Substitutions in a minibinder for riboflavin synthase

The target is riboflavin synthase from the Bacteroidota/Chlorobiota group.

Target sequence: MFTGIIETLGTIKKIEQDKSNLHFYIESAISNELKIDQSVSHNGVCLTVVELDGSVHKVTAIRETLAKSNLGDLRVGDLVNLERCTPAGGRFDGHIVQGHVDQTARCINKEDQDGSWLFTFEYDRNDENITVEKGSITVNGISLTVVDSQTDRFSVAIIPFTLAHTNMKQVEIGHVVNLEFDIIGKYVAKMMTMRGQKLL

Starting binder sequence: NHEKRQFIREIKGFIRYLRQLIRVRRRIIRDFRREDGGDPNEQAFIAFLQNMIRFNQEVIQMSKNEIRILREEIAAQ

Computed backbone of the complex, before any changes:
């Protein structure tokens, strides 16, 4: 269970191919506090810590995870958004970020809007992965409010603090981000479909 | 009318889920305010939760209206 609040940035120090799997070695401010078998979100992908060495932790991404996320595009030196899994009964109980990326999206616009940055993302539409205006979307593990929801794209407004403290500061037009869609959107889509209405 | 009655049942369950979600989010907001250290990240998360509560309330109203419409359609058969 994750909140969608990024704790820190990790730096990719090493990437090791193991058949169809990739092993990522990530240096971060929290790595020395992690435990073997602990779940940590990496750009919104929940991965299990399999090895620790000082300020570096190791995780493994399998083929299915690499196919659905931007993890396969990572290179040594890249920044990843990190968040530790919230313990059961912690104060973040009931926040609905699973750490299961649904698909990727491409940044198609980035503009300064008087103290906030508006990012627009385009994604491959399907009947279950939809945004809802004023609803939530998780982008690279960051929970954000949807604005300008459209059939195959949406925007998010990102305040300067979030930009500076996440890897969103490196996102430019053409870059790929991970998406996790809000389950509420699936119910709203079903109600609209029963009315014969177009999905947004 | 079988599909419409089934959908009414599903929407009722969804409304219960949304009400539970609002209760949990309000509890989280109260807990953050008691521990307030002025952290901008915590303030942004509280604002996000408040926006989501408003959104959840709007979806509840949409859902109630959908049930009303479905019942009227069934009665018109």
């Amino acid at each position: 269970m994750f909140t969608g609040i990024i704790e820190t940035l990790g730096t990719i120090k090493k990437i090791e191919q193991d058949k169809s799997n990739l092993h990522f070695y990530i240096e971060s401010a929290i790595s020395n506090e992690l435990k073997i078998d602990q779940s940590v979100s990496h750009n919104g992908v929940c991965l299990t810590v399999v090895e620790l060495d000082g300020s570096v932790h190791k995780v493994t991404a399998i083929r299915e995870t690499l196919a659905k996320s931007n993890l396969g595009d990572l290179r040594v030196g890249d920044l990843v958004n990190l968040e530790r899994c919230t313990p059961a009964g912690g104060r973040f109980d009931g926040h609905i970020v699973q750490g299961h990326v649904d698909q990727t999206a491409r940044c198609i616009n980035k503009e300064d809007q008087d103290g906030s940055w508006l990012f627009t993302f385009e994604y491959d539409r399907n009947d279950e992965n939809i945004t809802v205006e004023k609803g939530s979307i998780t982008v690279n593990g960051i929970s954000l409010t949807v604005v300008d929801s459209q059939t195959d794209r949406f925007s998010v407004a990102i305040i300067p603090f979030t930009l500076a403290h996440t890897n969103m500061k490196q996102v430019e037009i053409g870059h790929v981000v991970n998406l996790e869609f809000d389950i509420i959107g699936k119910y709203v889509a079903k109600m609209m479909t029963m009315r014969g209405q177009k999905l947004l | 009318n079988h599909e419409k009655r089934q959908f009414i049942r599903e929407i009722k369950g969804f409304i219960r889920y949304l009400r539970q979600l609002i209760r949990v989010r309000r509890r989280i907001i109260r807990d953050f305010r008691r521990e307030d250290g002025g952290d901008p990240n915590e303030q942004a998360f509280i604002a996000f939760l408040q926006n989501m509560i408003r959104f959840n309330q709007e979806v509840i109203q949409m859902s109630k209206n959908e049930i009303r419409i479905l019942r009227e359609e069934i009665a018109a058969q």

Every structure and binding outcome described here is computed, and none is measured.

Problem. F48, on the binder's second helix, rests against target S136, S143 and L144. For predicted binding, is F48E an upgrade or a downgrade?

Solution. An upgrade, and this variant becomes the working design. E48 only grazes target T145, A157, I159 and T162, while binder I28, F32 and F45 gain contacts and M52 and F55 lose some. Removing a bulky ring from a partly polar patch may let the helices settle differently.

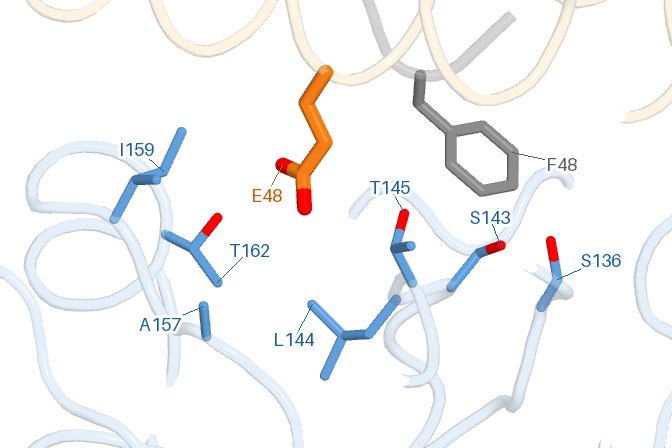
F48E, with the old side chain in gray, the new one in orange, and target residues including S136, S143, L144 and T145 in blue. These views use one predicted model apiece and draw its polar contacts as dashes; the text goes by what most predictions agree on, which may be fewer bonds.

Problem. Binder F55, further along that helix, lies against target K134 and G135. Is the F55E variant expected to keep, gain or lose binding?

Solution. It is likely to lose a great deal, so F55 stays. The binder can no longer be placed reliably on the target. The ring probably covers a surface where a carboxylate would shed water without adequate compensation.

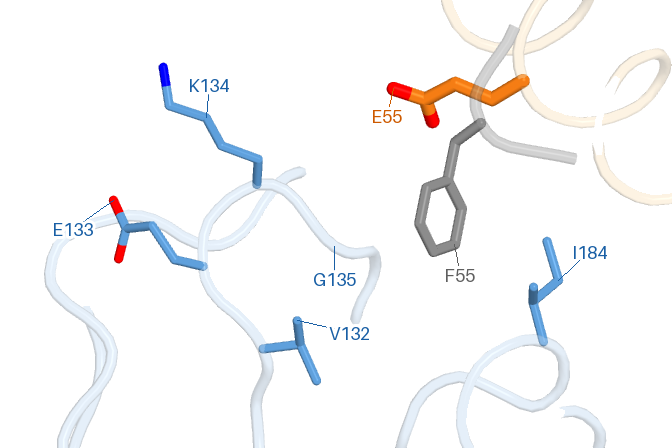
F55E with target V132, E133, K134, G135 and I184.

Problem. A44, on the binder's second helix, just brushes target I159. Does A44L make the modelled binder stickier?

Solution. No, it is predicted to be about equally sticky, and alanine remains. Leucine also only brushes I159, so its extra carbons apparently find little to cover.

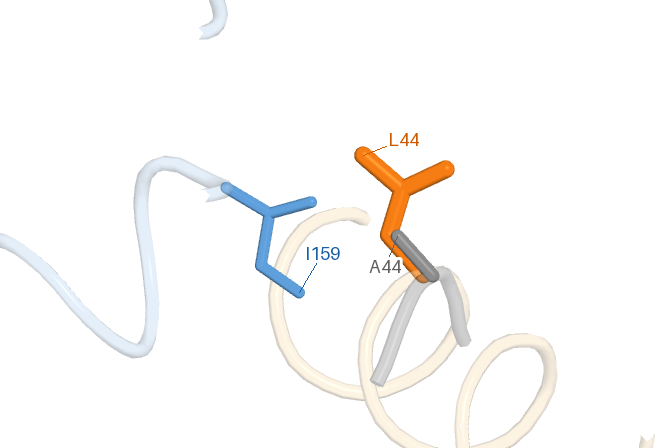
A44L beside target I159.

Problem. I28, on the binder's first helix, nestles against target T3 and I5. Is I28R likely to hurt the interaction?

Solution. Yes, the predicted harm is severe, and the substitution is dropped. No dependable bound arrangement emerges. A long, charged side chain probably cannot replace the compact nonpolar one at this patch.

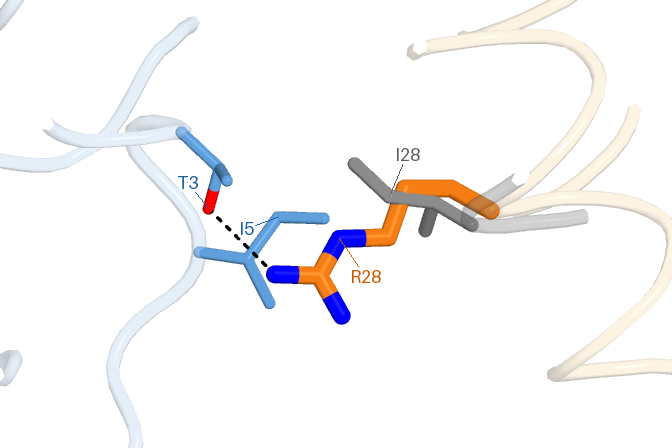
I28R with target T3 and I5.

Problem. I11, on the binder's first helix, touches target M191. Suppose I11L were present. Would the design be a poorer binder?

Solution. No, it is predicted to be a better one, and L11 joins E48 in the working design. Leucine still meets M191, and binder F7 now reaches target Y187. Moving the branch away from the backbone may improve the fit, and leucine generally suits a helix better than isoleucine does.

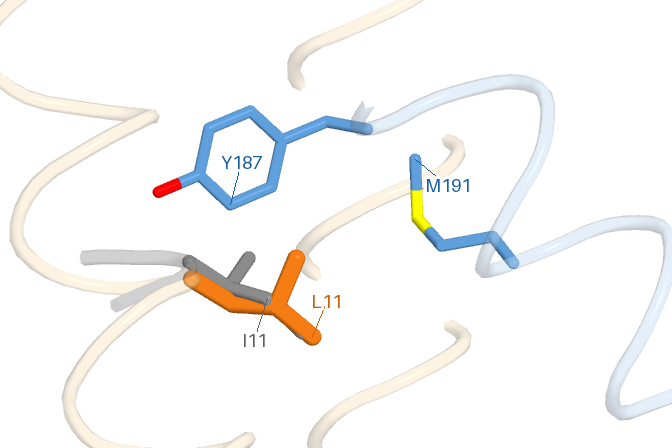
I11L with target Y187 and M191.

Problem. F45, on the binder's second helix, sits among target I5, I159 and F161. Does F45G move predicted binding up or down?

Solution. Far down, so F45 is retained. Glycine scarcely reaches I159 and F161. New hydrogen bonds, from binder Y17 to the backbone of target I96 and from binder R25 to target S143, do not make up the difference. The likely costs are an emptied hydrophobic patch and a floppier helix.

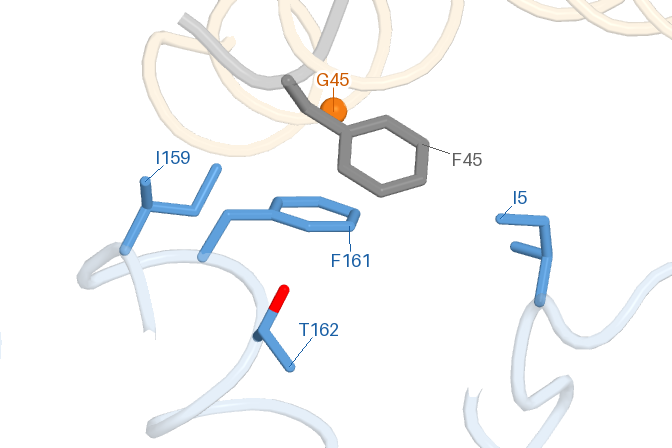
F45G with target I5, I159, F161 and T162.

Problem. E42, near the start of the binder's second helix, leans on target F161. Should we expect E42P to keep, gain or lose binding?

Solution. It is likely to keep it, and the working design is unchanged. Proline makes no lasting target contact, binder N41 leaves F161, and binder F55 picks up target I184. The first turn of a helix often tolerates proline, which may explain the indifference.

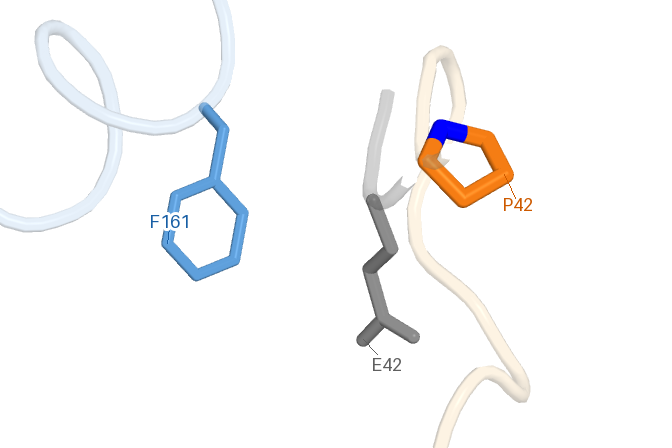
E42P beside target F161.

Problem. E10, on the binder's first helix, forms a salt bridge with target K190. Is the binder predicted to be stickier with E10V?

Solution. No, less sticky, so E10 stays. Valine meets target Y187, and binder Y17 gains contact with target H95 and I184, but the salt bridge disappears, as does the contact of binder N41 with target F161. The charge pair seems worth more than the added packing.

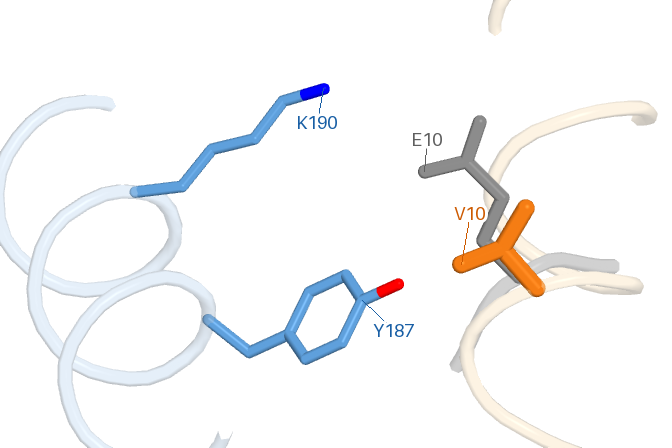
E10V with target Y187 and K190.

Problem. E66, on the binder's second helix, lies against target M191 and R195 and forms a salt bridge with the latter. Would you expect E66P to hurt the interaction?

Solution. Yes, it likely hurts badly, and it is set aside. Proline touches target L199 instead. Binder F55 gains target I184, but binder V59 and M62 lose target V188, and binder F7 loses target Y187. Besides removing the charge, a proline this deep in a helix probably distorts it, unlike one at position 42.

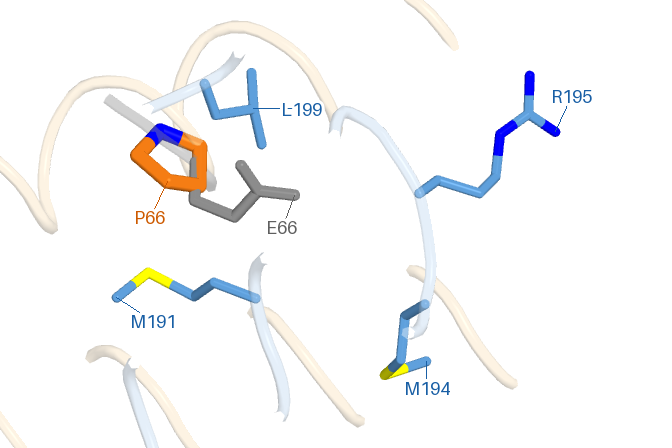
E66P with target M191, M194, R195 and L199.

Problem. Binder E73, toward the end of the same helix, also forms a salt bridge with target R195. Suppose we make E73V. Would the design bind more poorly?

Solution. Yes, according to the prediction, so glutamate remains. Valine has no persistent target contact, and binder E66 no longer nestles against R195. This suggests that E73 is useful even with another acid beside that arginine.

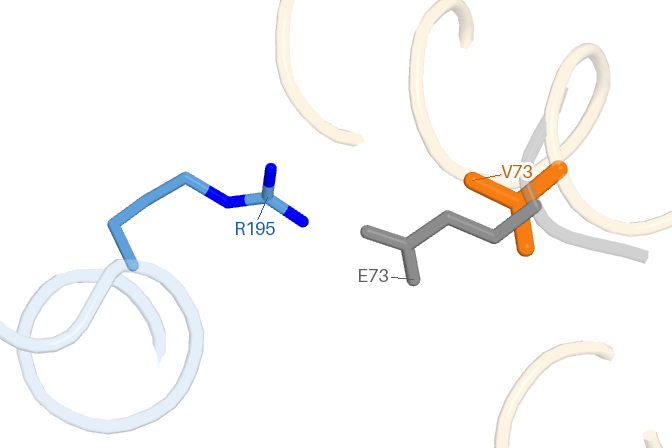
E73V beside target R195.

Problem. R25, on the binder's first helix, donates a hydrogen bond to target S136. Is the R25N variant a computed upgrade or downgrade?

Solution. A downgrade, and it is not carried forward. Asparagine finds no stable partner on the target. Binder E48 gains a hydrogen bond to target T145, while binder E66 loses packing against target R195. Asparagine can form hydrogen bonds too, but is probably too short to span this gap.

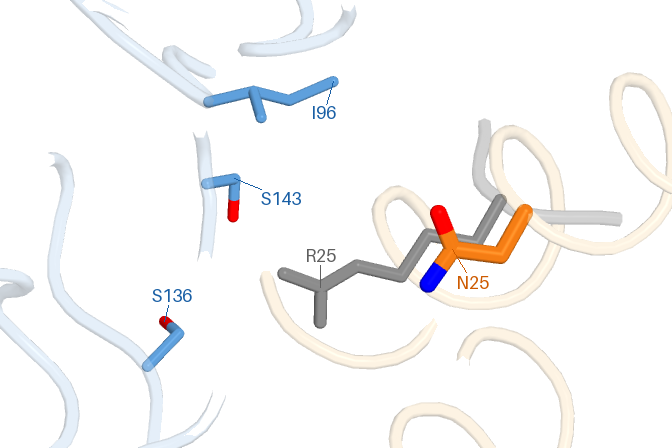
R25N with target I96, S136 and S143.

Problem. N41, early in the binder's second helix, touches target F161. Is binding expected to hold, rise or fall with N41R?

Solution. It is likely to hold, and the working design keeps N41. Arginine reaches target P160 as well as F161, but the wider contact brings no evident benefit.

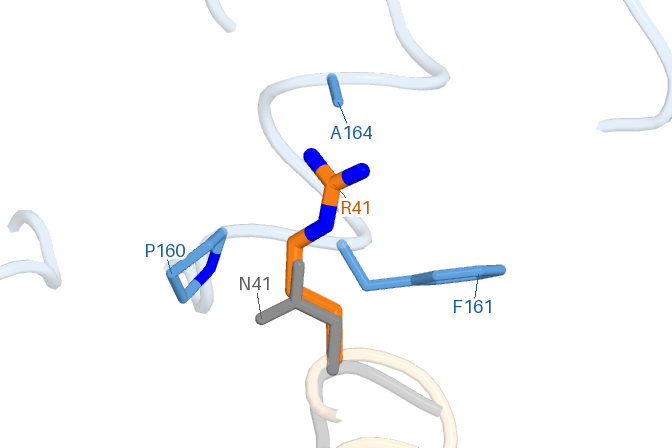
N41R with target P160, F161 and A164.

Problem. L21, midway along the binder's first helix, rests on target I96. Does L21Q make the binder stickier?

Solution. Yes, it is predicted to be stickier, and Q21 enters the working design. Glutamine forms hydrogen bonds with target D182 and the backbone of target H95. Binder Y17 also bonds to D182, while binder R25 and F55 settle against target I96 and I184, respectively. The amide probably satisfies polar groups that leucine cannot.

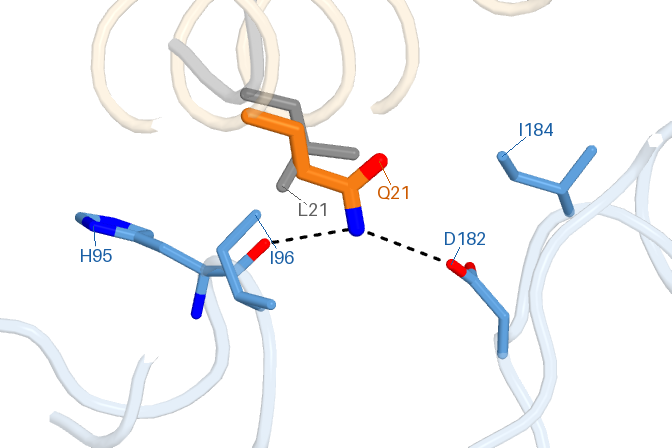
L21Q with target H95, I96, D182 and I184.

Problem. Binder N41 still lies against target F161. Is N41L likely to harm the interaction?

Solution. No, the interaction probably stays the same, and the substitution is not adopted. Leucine touches target P160 and F161, just as arginine does. With polar, charged and nonpolar residues faring alike, this position seems to contribute little through its side chain.

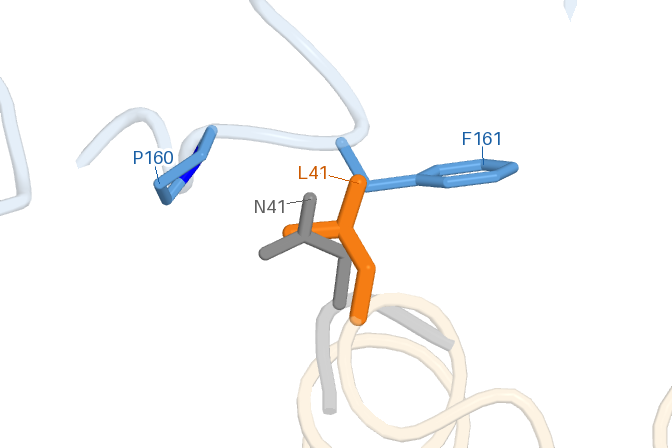
N41L with target P160 and F161.

Problem. D31, on the binder's first helix, has no sustained contact with the target. If D31R were present, would the design become a poorer binder?

Solution. No, it is predicted to be about as good as before, and D31 stays. Arginine does not engage the target either, which probably explains why reversing the charge matters so little.

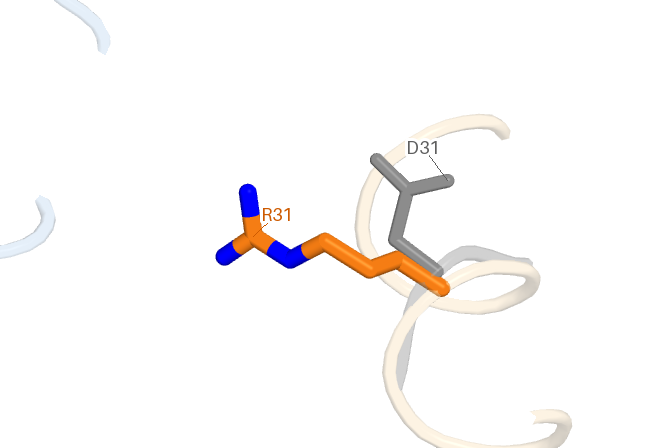
D31R, with no target residue near enough to be drawn.

The best design overall carries F48E, I11L and L21Q. It is predicted to bind far better than the starting design, and its interface is modelled with confidence.

Final binder sequence: NHEKRQFIRELKGFIRYLRQQIRVRRRIIRDFRREDGGDPNEQAFIAELQNMIRFNQEVIQMSKNEIRILREEIAAQ

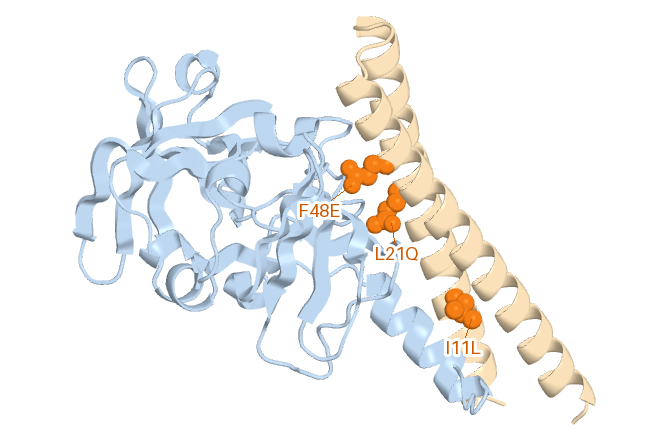
The final complex, with the target in pale blue, the binder in pale orange, and the substituted side chains L11, Q21 and E48 as orange spheres.

What, then, does this target want from a binder? The predictions favor hydrophobic anchors: binder I28 against target T3 and I5, binder F45 among target I5, I159 and F161, and binder F55 over target V132, K134, G135 and I184. Beside target M191, they prefer leucine to isoleucine at binder position 11.

They also favor polar side chains with the right charge and reach. Binder E10 pairs with target K190, and binder E66 and E73 with target R195. Glutamine at binder position 21 bonds to target H95 and D182, and arginine does better than the shorter asparagine at binder position 25. At binder position 48, glutamate is preferred to phenylalanine even though it makes little direct contact.

The predictions argue against putting charge on the anchors at binder positions 28 and 55, stripping the ring from position 45, trading salt bridges for valine, and placing proline deep in the second helix. The substitutions tried at binder positions 31, 41, 42 and 44 make little difference to predicted binding.